An antibody Fv against soluble cytochrome b562

The target is soluble cytochrome b562 from Methylococcaceae: MNTFKKILATIAMTVMTSSAFAVANPSYEDVKSAIDNTLAKVEEAKAALDNGANNEAVIDLVTDARQLQKDIANNVLDLKRNQASNVLKQARSALQSNEPQSAKESLTDALNRYKEIKQLYASNH

The starting Fv, numbered sequentially along each chain: VH: QVQLVQSGAEVKKPGASVKVSCKAFGYTFTKHAMHWVRQAPGQGLEWVGWISKDGSETNYAQKFQGRVTMTRDTSISTAYMELSRLRSDDTAVYYCARFNRDILGFDIWGQGTMVTVSS VL: DIQMTQSPSSVSASVGDRVTIACRASESVNKFVNWYQQRPGKAPQLLIYAASNLQSGVPSRFSGSGSGTDFTLTINSLQPEDFATYYCQQYGTVLRTFGGGTKLEIK

A model of the two together, with the target as the first chain:
Amino acid sequence: MNTFKKILATIAMTVMTSSAFAVANPSYEDVKSAIDNTLAKVEEAKAALDNGANNEAVIDLVTDARQLQKDIANNVLDLKRNQASNVLKQARSALQSNEPQSAKESLTDALNRYKEIKQLYASNH
Amino acid sequence: QVQLVQSGAEVKKPGASVKVSCKAFGYTFTKHAMHWVRQAPGQGLEWVGWISKDGSETNYAQKFQGRVTMTRDTSISTAYMELSRLRSDDTAVYYCARFNRDILGFDIWGQGTMVTVSS
Amino acid sequence: DIQMTQSPSSVSASVGDRVTIACRASESVNKFVNWYQQRPGKAPQLLIYAASNLQSGVPSRFSGSGSGTDFTLTINSLQPEDFATYYCQQYGTVLRTFGGGTKLEIK
């Protein structure tokens, strides 16, 4: 990877956090893919937990889902996206404390929340 | 000219079903979701539900869940709303409305279809 | 469901008057509120989207403002064609909801 590209990515990220930054807006297809990818990862995490995967493996899937959901960049979705991400954080905390039933409940809640985000986004399009 | 044209008025007895059609003209039907809104005589607007632009998803207001079905036929640019087990308080004008994805509002409405439910 | 409480339910005004119509959401909807005008016997028409943006063809005497839970529609210098019913509507959730309406009548 080119060192110049790494520096530009860092500068762009900093500028975006200080507002007035307008490099590119995500397309309909980009946001739709981010929602679908996040939903699929949460489903994968839930299936893994239901099938008896160890807590560390499920924690990795939840962490991946939390990274993917950052790409759901849409003003109408912001509050619901943040709430869903917090539920994923609760699932990870439950697994770190070896509380798998609490983690199952949190993953089911997160799954329903990302389904709602998908429906809201589609209903605006 | 962009417009939505709905089927004609219906008179039904309690317990029957009604299916209202909504044909789109002058825009790409498959680029926008379709919503349905009703208005009882002398009353306000009430959202009934929606169907996605490709027809794969629907969501309905709670009071209609289990009684309403929304479909669309992209080959004839037509959306449908079917309401079953009709009762007198379903008497209303039923509108289809396009939710415009660029401005995020109902910018085009059908002319409305009066559905009267009486014994 | 998010309730949209609209006030007043009716108002009498004269041509040339300024009228303000209020809409309150039961929980925050950010700026995701639209306003519609409905003439008797006609379908509603979009006036304002995203709380404050005028739809194409809407006269500049109409304006909207607000965010969070409190929204207003203002009509400056009423014209005869403005006597209609006005509705707010939220789209912060899949389940859209409308305010109860404000009927604007000529005095």

All structures and effects on binding described here come from a prediction model, and none from an experiment.

The first candidate, VL R96→Q in CDR-L3, is predicted to bind far more weakly than the starting design. The arginine rests against target S123 and hydrogen-bonds to its backbone, its side chain and neighbouring N124. With glutamine, the model cannot place the Fv reliably, perhaps because the shorter, neutral side chain cannot sustain that network.

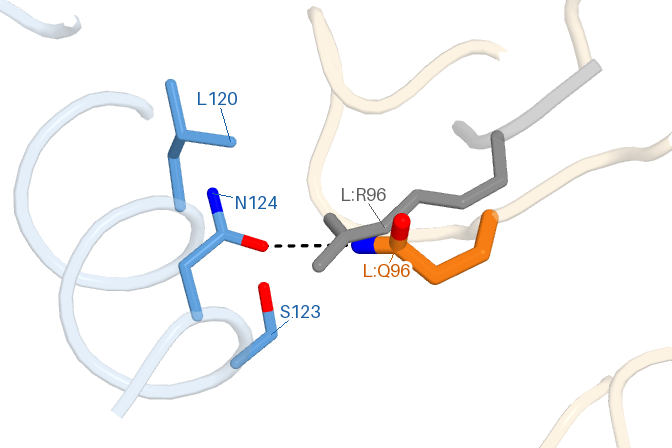
VL R96→Q, with the old side chain gray, the new one orange, and target L120, S123 and N124 blue. The close-ups each come from a single predicted structure, whose polar contacts are dashed; the text counts only contacts that most of the models share.

VH K31→G + W50→R + F99→Y is also much less likely to bind, by the model, so the start remains the running best. Originally VH K31 grazes target H125, W50 lies against target A122 and S123, and F99 against target N124. No dependable complex emerges for the variant. Trading a broad aromatic face for a charge could be costly, but the three effects cannot be separated.

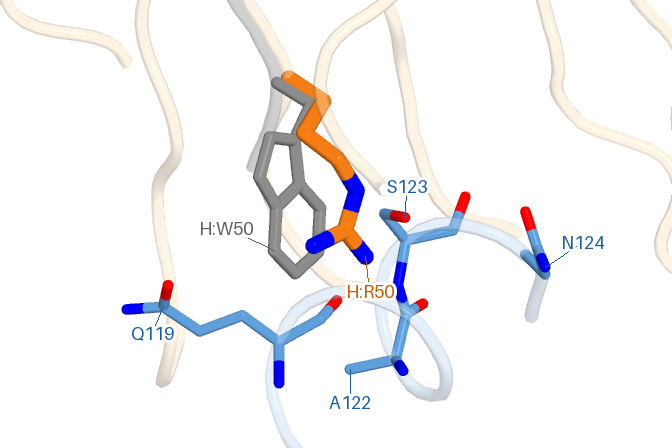
VH W50→R near target Q119, A122, S123 and N124, with the variant laid onto the earlier design's pose.

VH F99→M, in CDR-H3, is predicted to bind better and becomes the running best. Phenylalanine packs against target N124, at the end of a helix; methionine keeps that contact and adds the target's terminal residue, H125. A flexible side chain probably follows this surface more easily than a rigid ring.

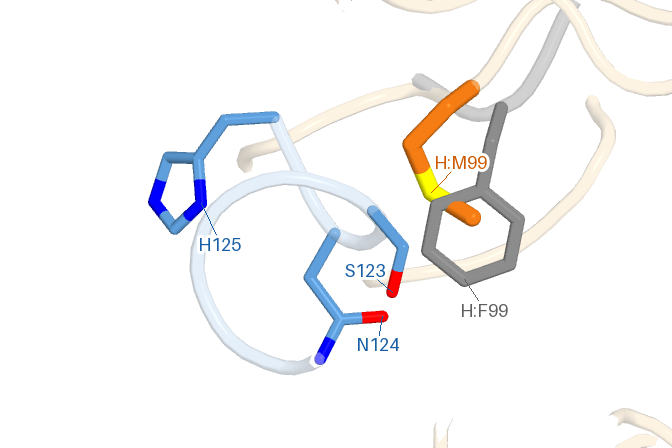
VH F99→M beside target S123, N124 and H125.

Adding VH E57→L in CDR-H2 gives tighter predicted binding, and this change is carried forward too. Glutamate forms a salt bridge with target K118, whereas leucine packs against the same residue. Lysine has a long hydrocarbon stem, and covering it may be worth more than an ion pair that competes with water.

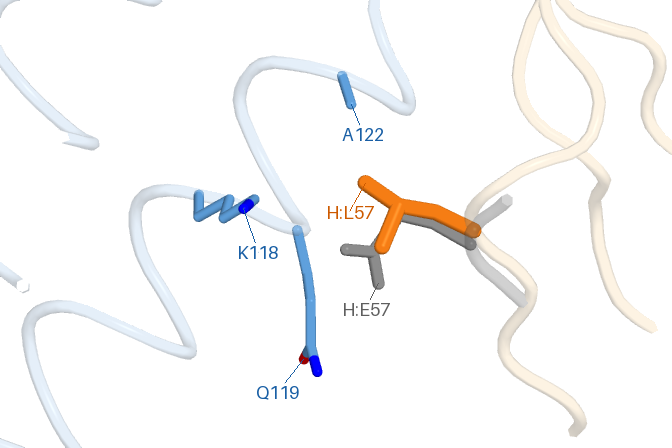
VH E57→L beside target K118, Q119 and A122.

With VL T93→S, predicted binding is about the same, and threonine stays. This CDR-L3 residue only brushes target K80 and L120. Serine does likewise and adds a faint contact with target E116, so the methyl group seems to matter little.

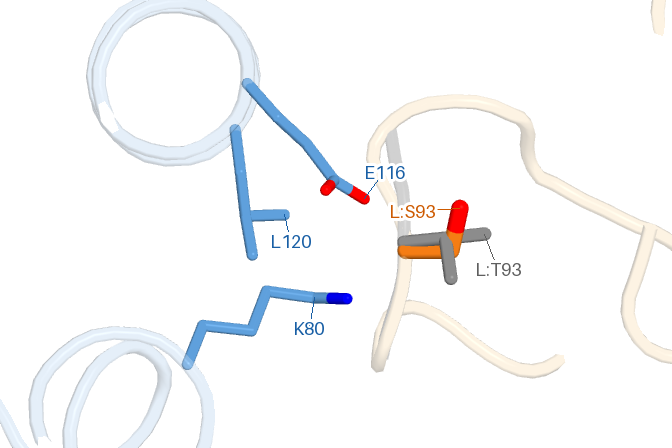
VL T93→S near target K80, E116 and L120.

VH N100→R in CDR-H3 is predicted to bind worse than the running best and is dropped. Asparagine makes marginal contact with target N124; arginine retains it and just reaches target N2. Such light contacts do not explain the loss.

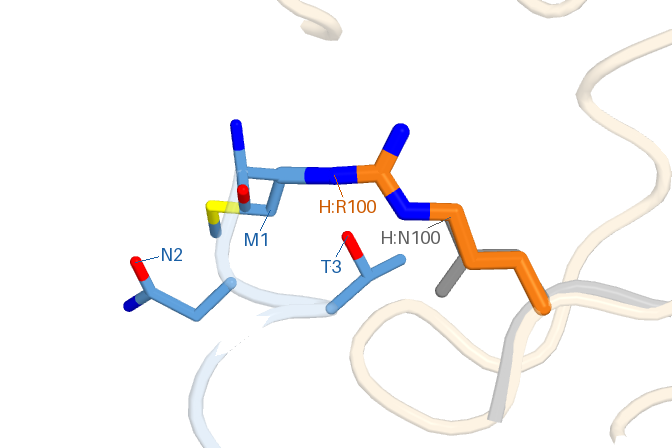
VH N100→R near target M1, N2 and T3, with the old binder laid onto the new pose.

The model finds VH A33→R + VH L104→F + VL G92→I far less likely to bind, and none is kept. In the running best, VH A33 shares a backbone hydrogen bond with target H125, VH L104 sits against target N124, and VL G92 skims target K80 and L120. All three residues grow, which suggests crowding, but the variant's placement is too uncertain to confirm it.

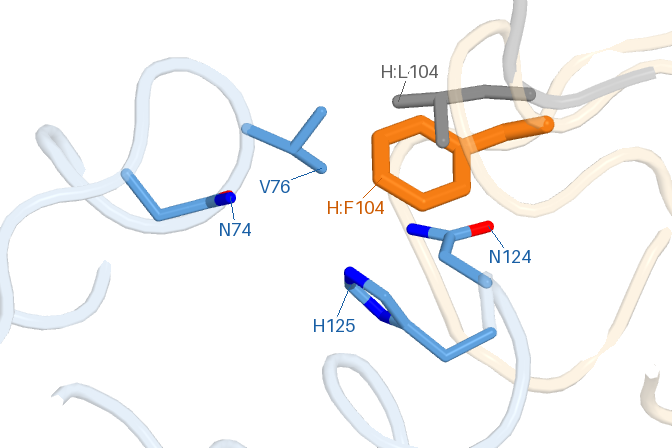
VH L104→F near target N74, V76, N124 and H125, with the variant laid onto the earlier design's pose.

VH A33→S + VH K53→P + VL R96→M is predicted to bind much more weakly and is discarded. The changes fall on the backbone partner of target H125, the lysine lying against target Y28, and the arginine bonded to target S123 and N124. Again there is no trustworthy arrangement to inspect. Methionine cannot reproduce those arginine bonds, and replacing VL R96 alone was already damaging, though the VH changes may contribute.

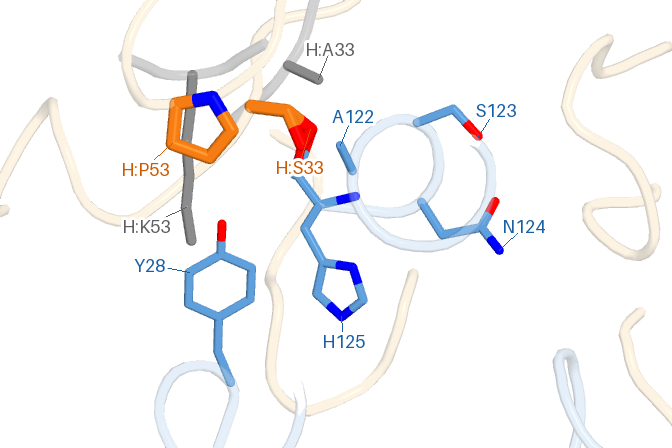
VH A33→S + K53→P with target Y28, A122, S123, N124 and H125.

For VH L57→Y, the prediction is weaker binding, so leucine stays. Tyrosine still packs against target K118 and even adds a hydrogen bond to it, so the contacts alone do not account for the result. Since glutamate also trails leucine, the position appears to prefer moderate aliphatic bulk to a polar partner for the lysine.

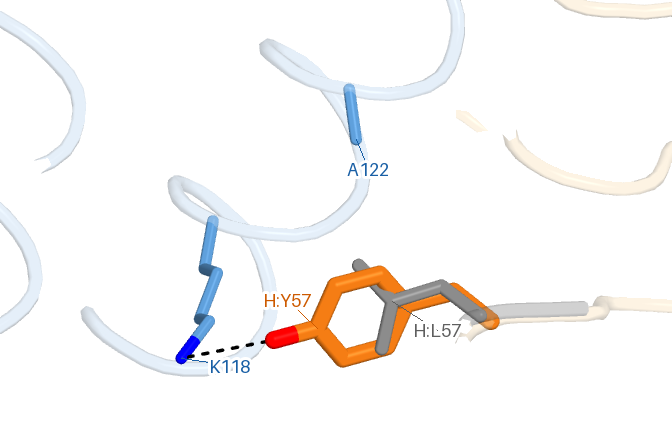
VH L57→Y beside target K118 and A122.

VH K53→W, also in CDR-H2, is predicted to bind worse and is not retained. Lysine's packing against target Y28 gives way to a hydrogen bond from tryptophan. That bond may not repay the lost fit of a slender chain against the tyrosine.

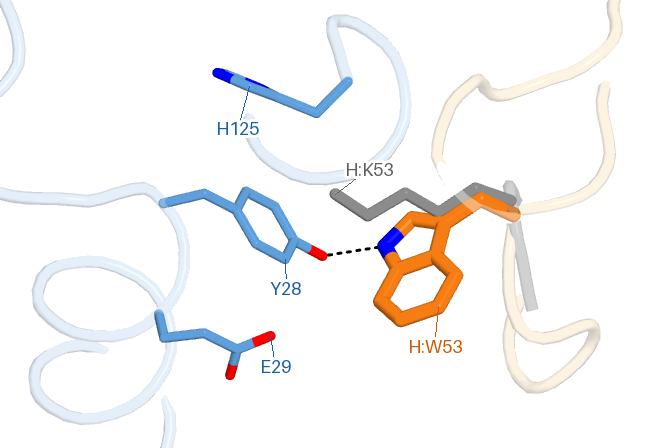
VH K53→W near target Y28, E29 and H125.

VH H32→R in CDR-H1 leaves predicted binding essentially unchanged, and the running best stands. Both residues make only glancing contact with target H125, consistent with a peripheral position.

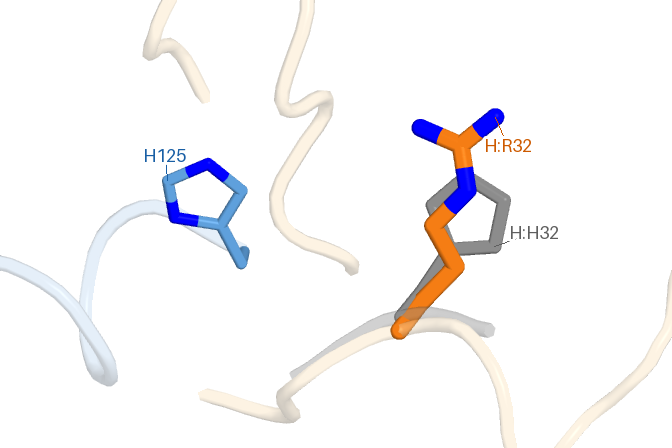
VH H32→R near target H125.

The candidate VH K31→R + A33→I + L57→H is predicted to bind far worse and is set aside. VH position 31 loses its light touch on target H125. Isoleucine packs against target S123 and N124, but alanine's backbone bond to H125 is gone. Histidine gives up leucine's contact with target K118 and scarcely reaches Q119. Elsewhere, VH K53 leaves target Y28 to hydrogen-bond with the H125 backbone, and VH M99 loses its packing on H125. Bulk at VH 33 may displace the target's terminus, although no candidate tests that alone.

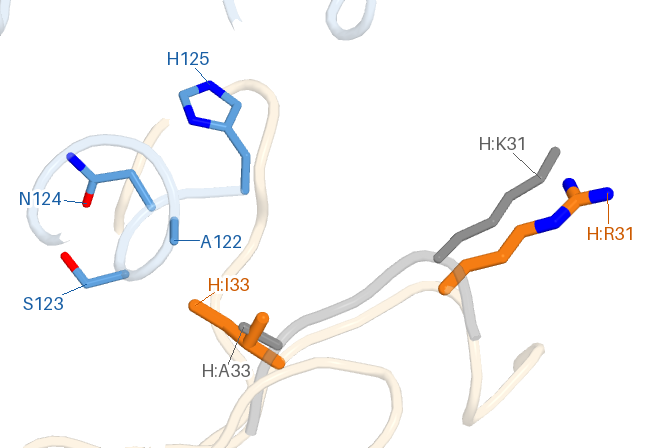
VH A33→I + K31→R with target A122, S123, N124 and H125.

VH R101→F in CDR-H3 is about as likely to bind as the running best, by the model, and is not adopted. Either side chain lies against target H125, suggesting that this contact does not need a positive charge.

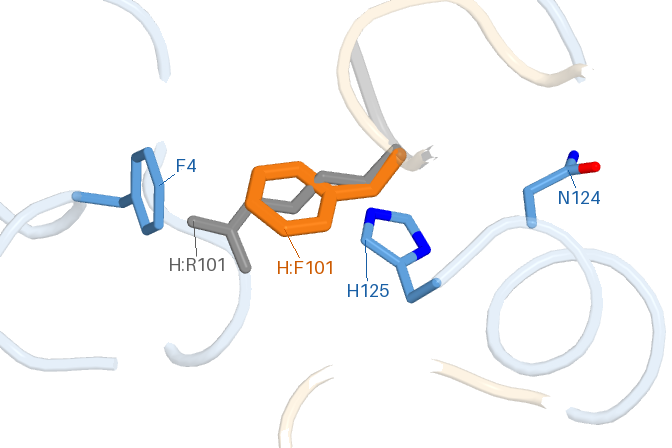
VH R101→F near target F4, N124 and H125.

VH R101→P + VH L104→I + VL G92→A is predicted to bind more tightly and becomes the running best. The partners stay the same: proline rests on target H125, isoleucine on target N124, and alanine lightly meets target K80 and L120. The contacts therefore leave the gain unexplained. Proline and alanine might stiffen their loops, or isoleucine might fit more snugly, but no single change can take the credit.

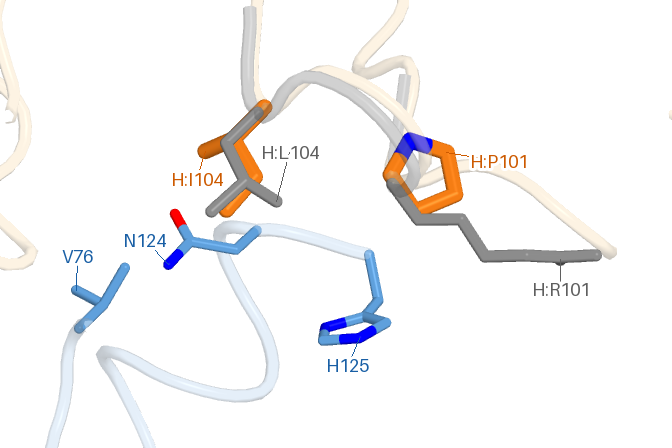
VH R101→P + L104→I with target V76, N124 and H125.

The best design overall carries VH E57→L + F99→M + R101→P + L104→I together with VL G92→A. It is predicted to bind far better than the start, with a confidently modelled interface.

Its sequence is: VH: QVQLVQSGAEVKKPGASVKVSCKAFGYTFTKHAMHWVRQAPGQGLEWVGWISKDGSLTNYAQKFQGRVTMTRDTSISTAYMELSRLRSDDTAVYYCARMNPDIIGFDIWGQGTMVTVSS VL: DIQMTQSPSSVSASVGDRVTIACRASESVNKFVNWYQQRPGKAPQLLIYAASNLQSGVPSRFSGSGSGTDFTLTINSLQPEDFATYYCQQYATVLRTFGGGTKLEIK

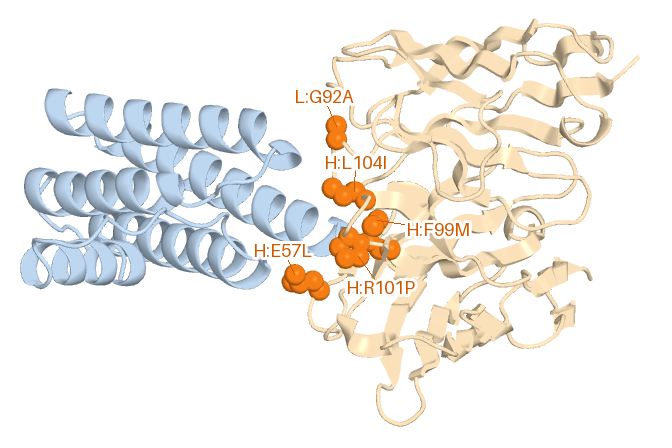
The final complex, with the target pale blue, the binder pale orange and the side chains that differ from the start as orange spheres.

The predictions favor a binder that encloses the end of the target's last helix, from K118 to the terminal H125. The polar anchors are VL R96, bonded to target S123 and N124, VH H35, bonded to the S123 backbone, and the backbone of a small VH A33, bonded to that of H125.

Around them, the model favors packing: flexible methionine at VH 99 against target N124 and H125, leucine at VH 57 against target K118, and lysine at VH 53 against target Y28. VH P101, VH I104 and VL A92 are favored as a set. VH W50 covers target A122 and S123, VH N59 meets target Q119, VL V94 meets target Q119 and L120, and VL F32 meets target N75 and V76, though none of these is tested alone.

The predictions argue against replacing VL R96, putting arginine at VH 100, or introducing the large aromatics tried at VH 53 and 57, even when they add a hydrogen bond. Enlarging VH A33 also looks risky, although that evidence comes only from combined changes.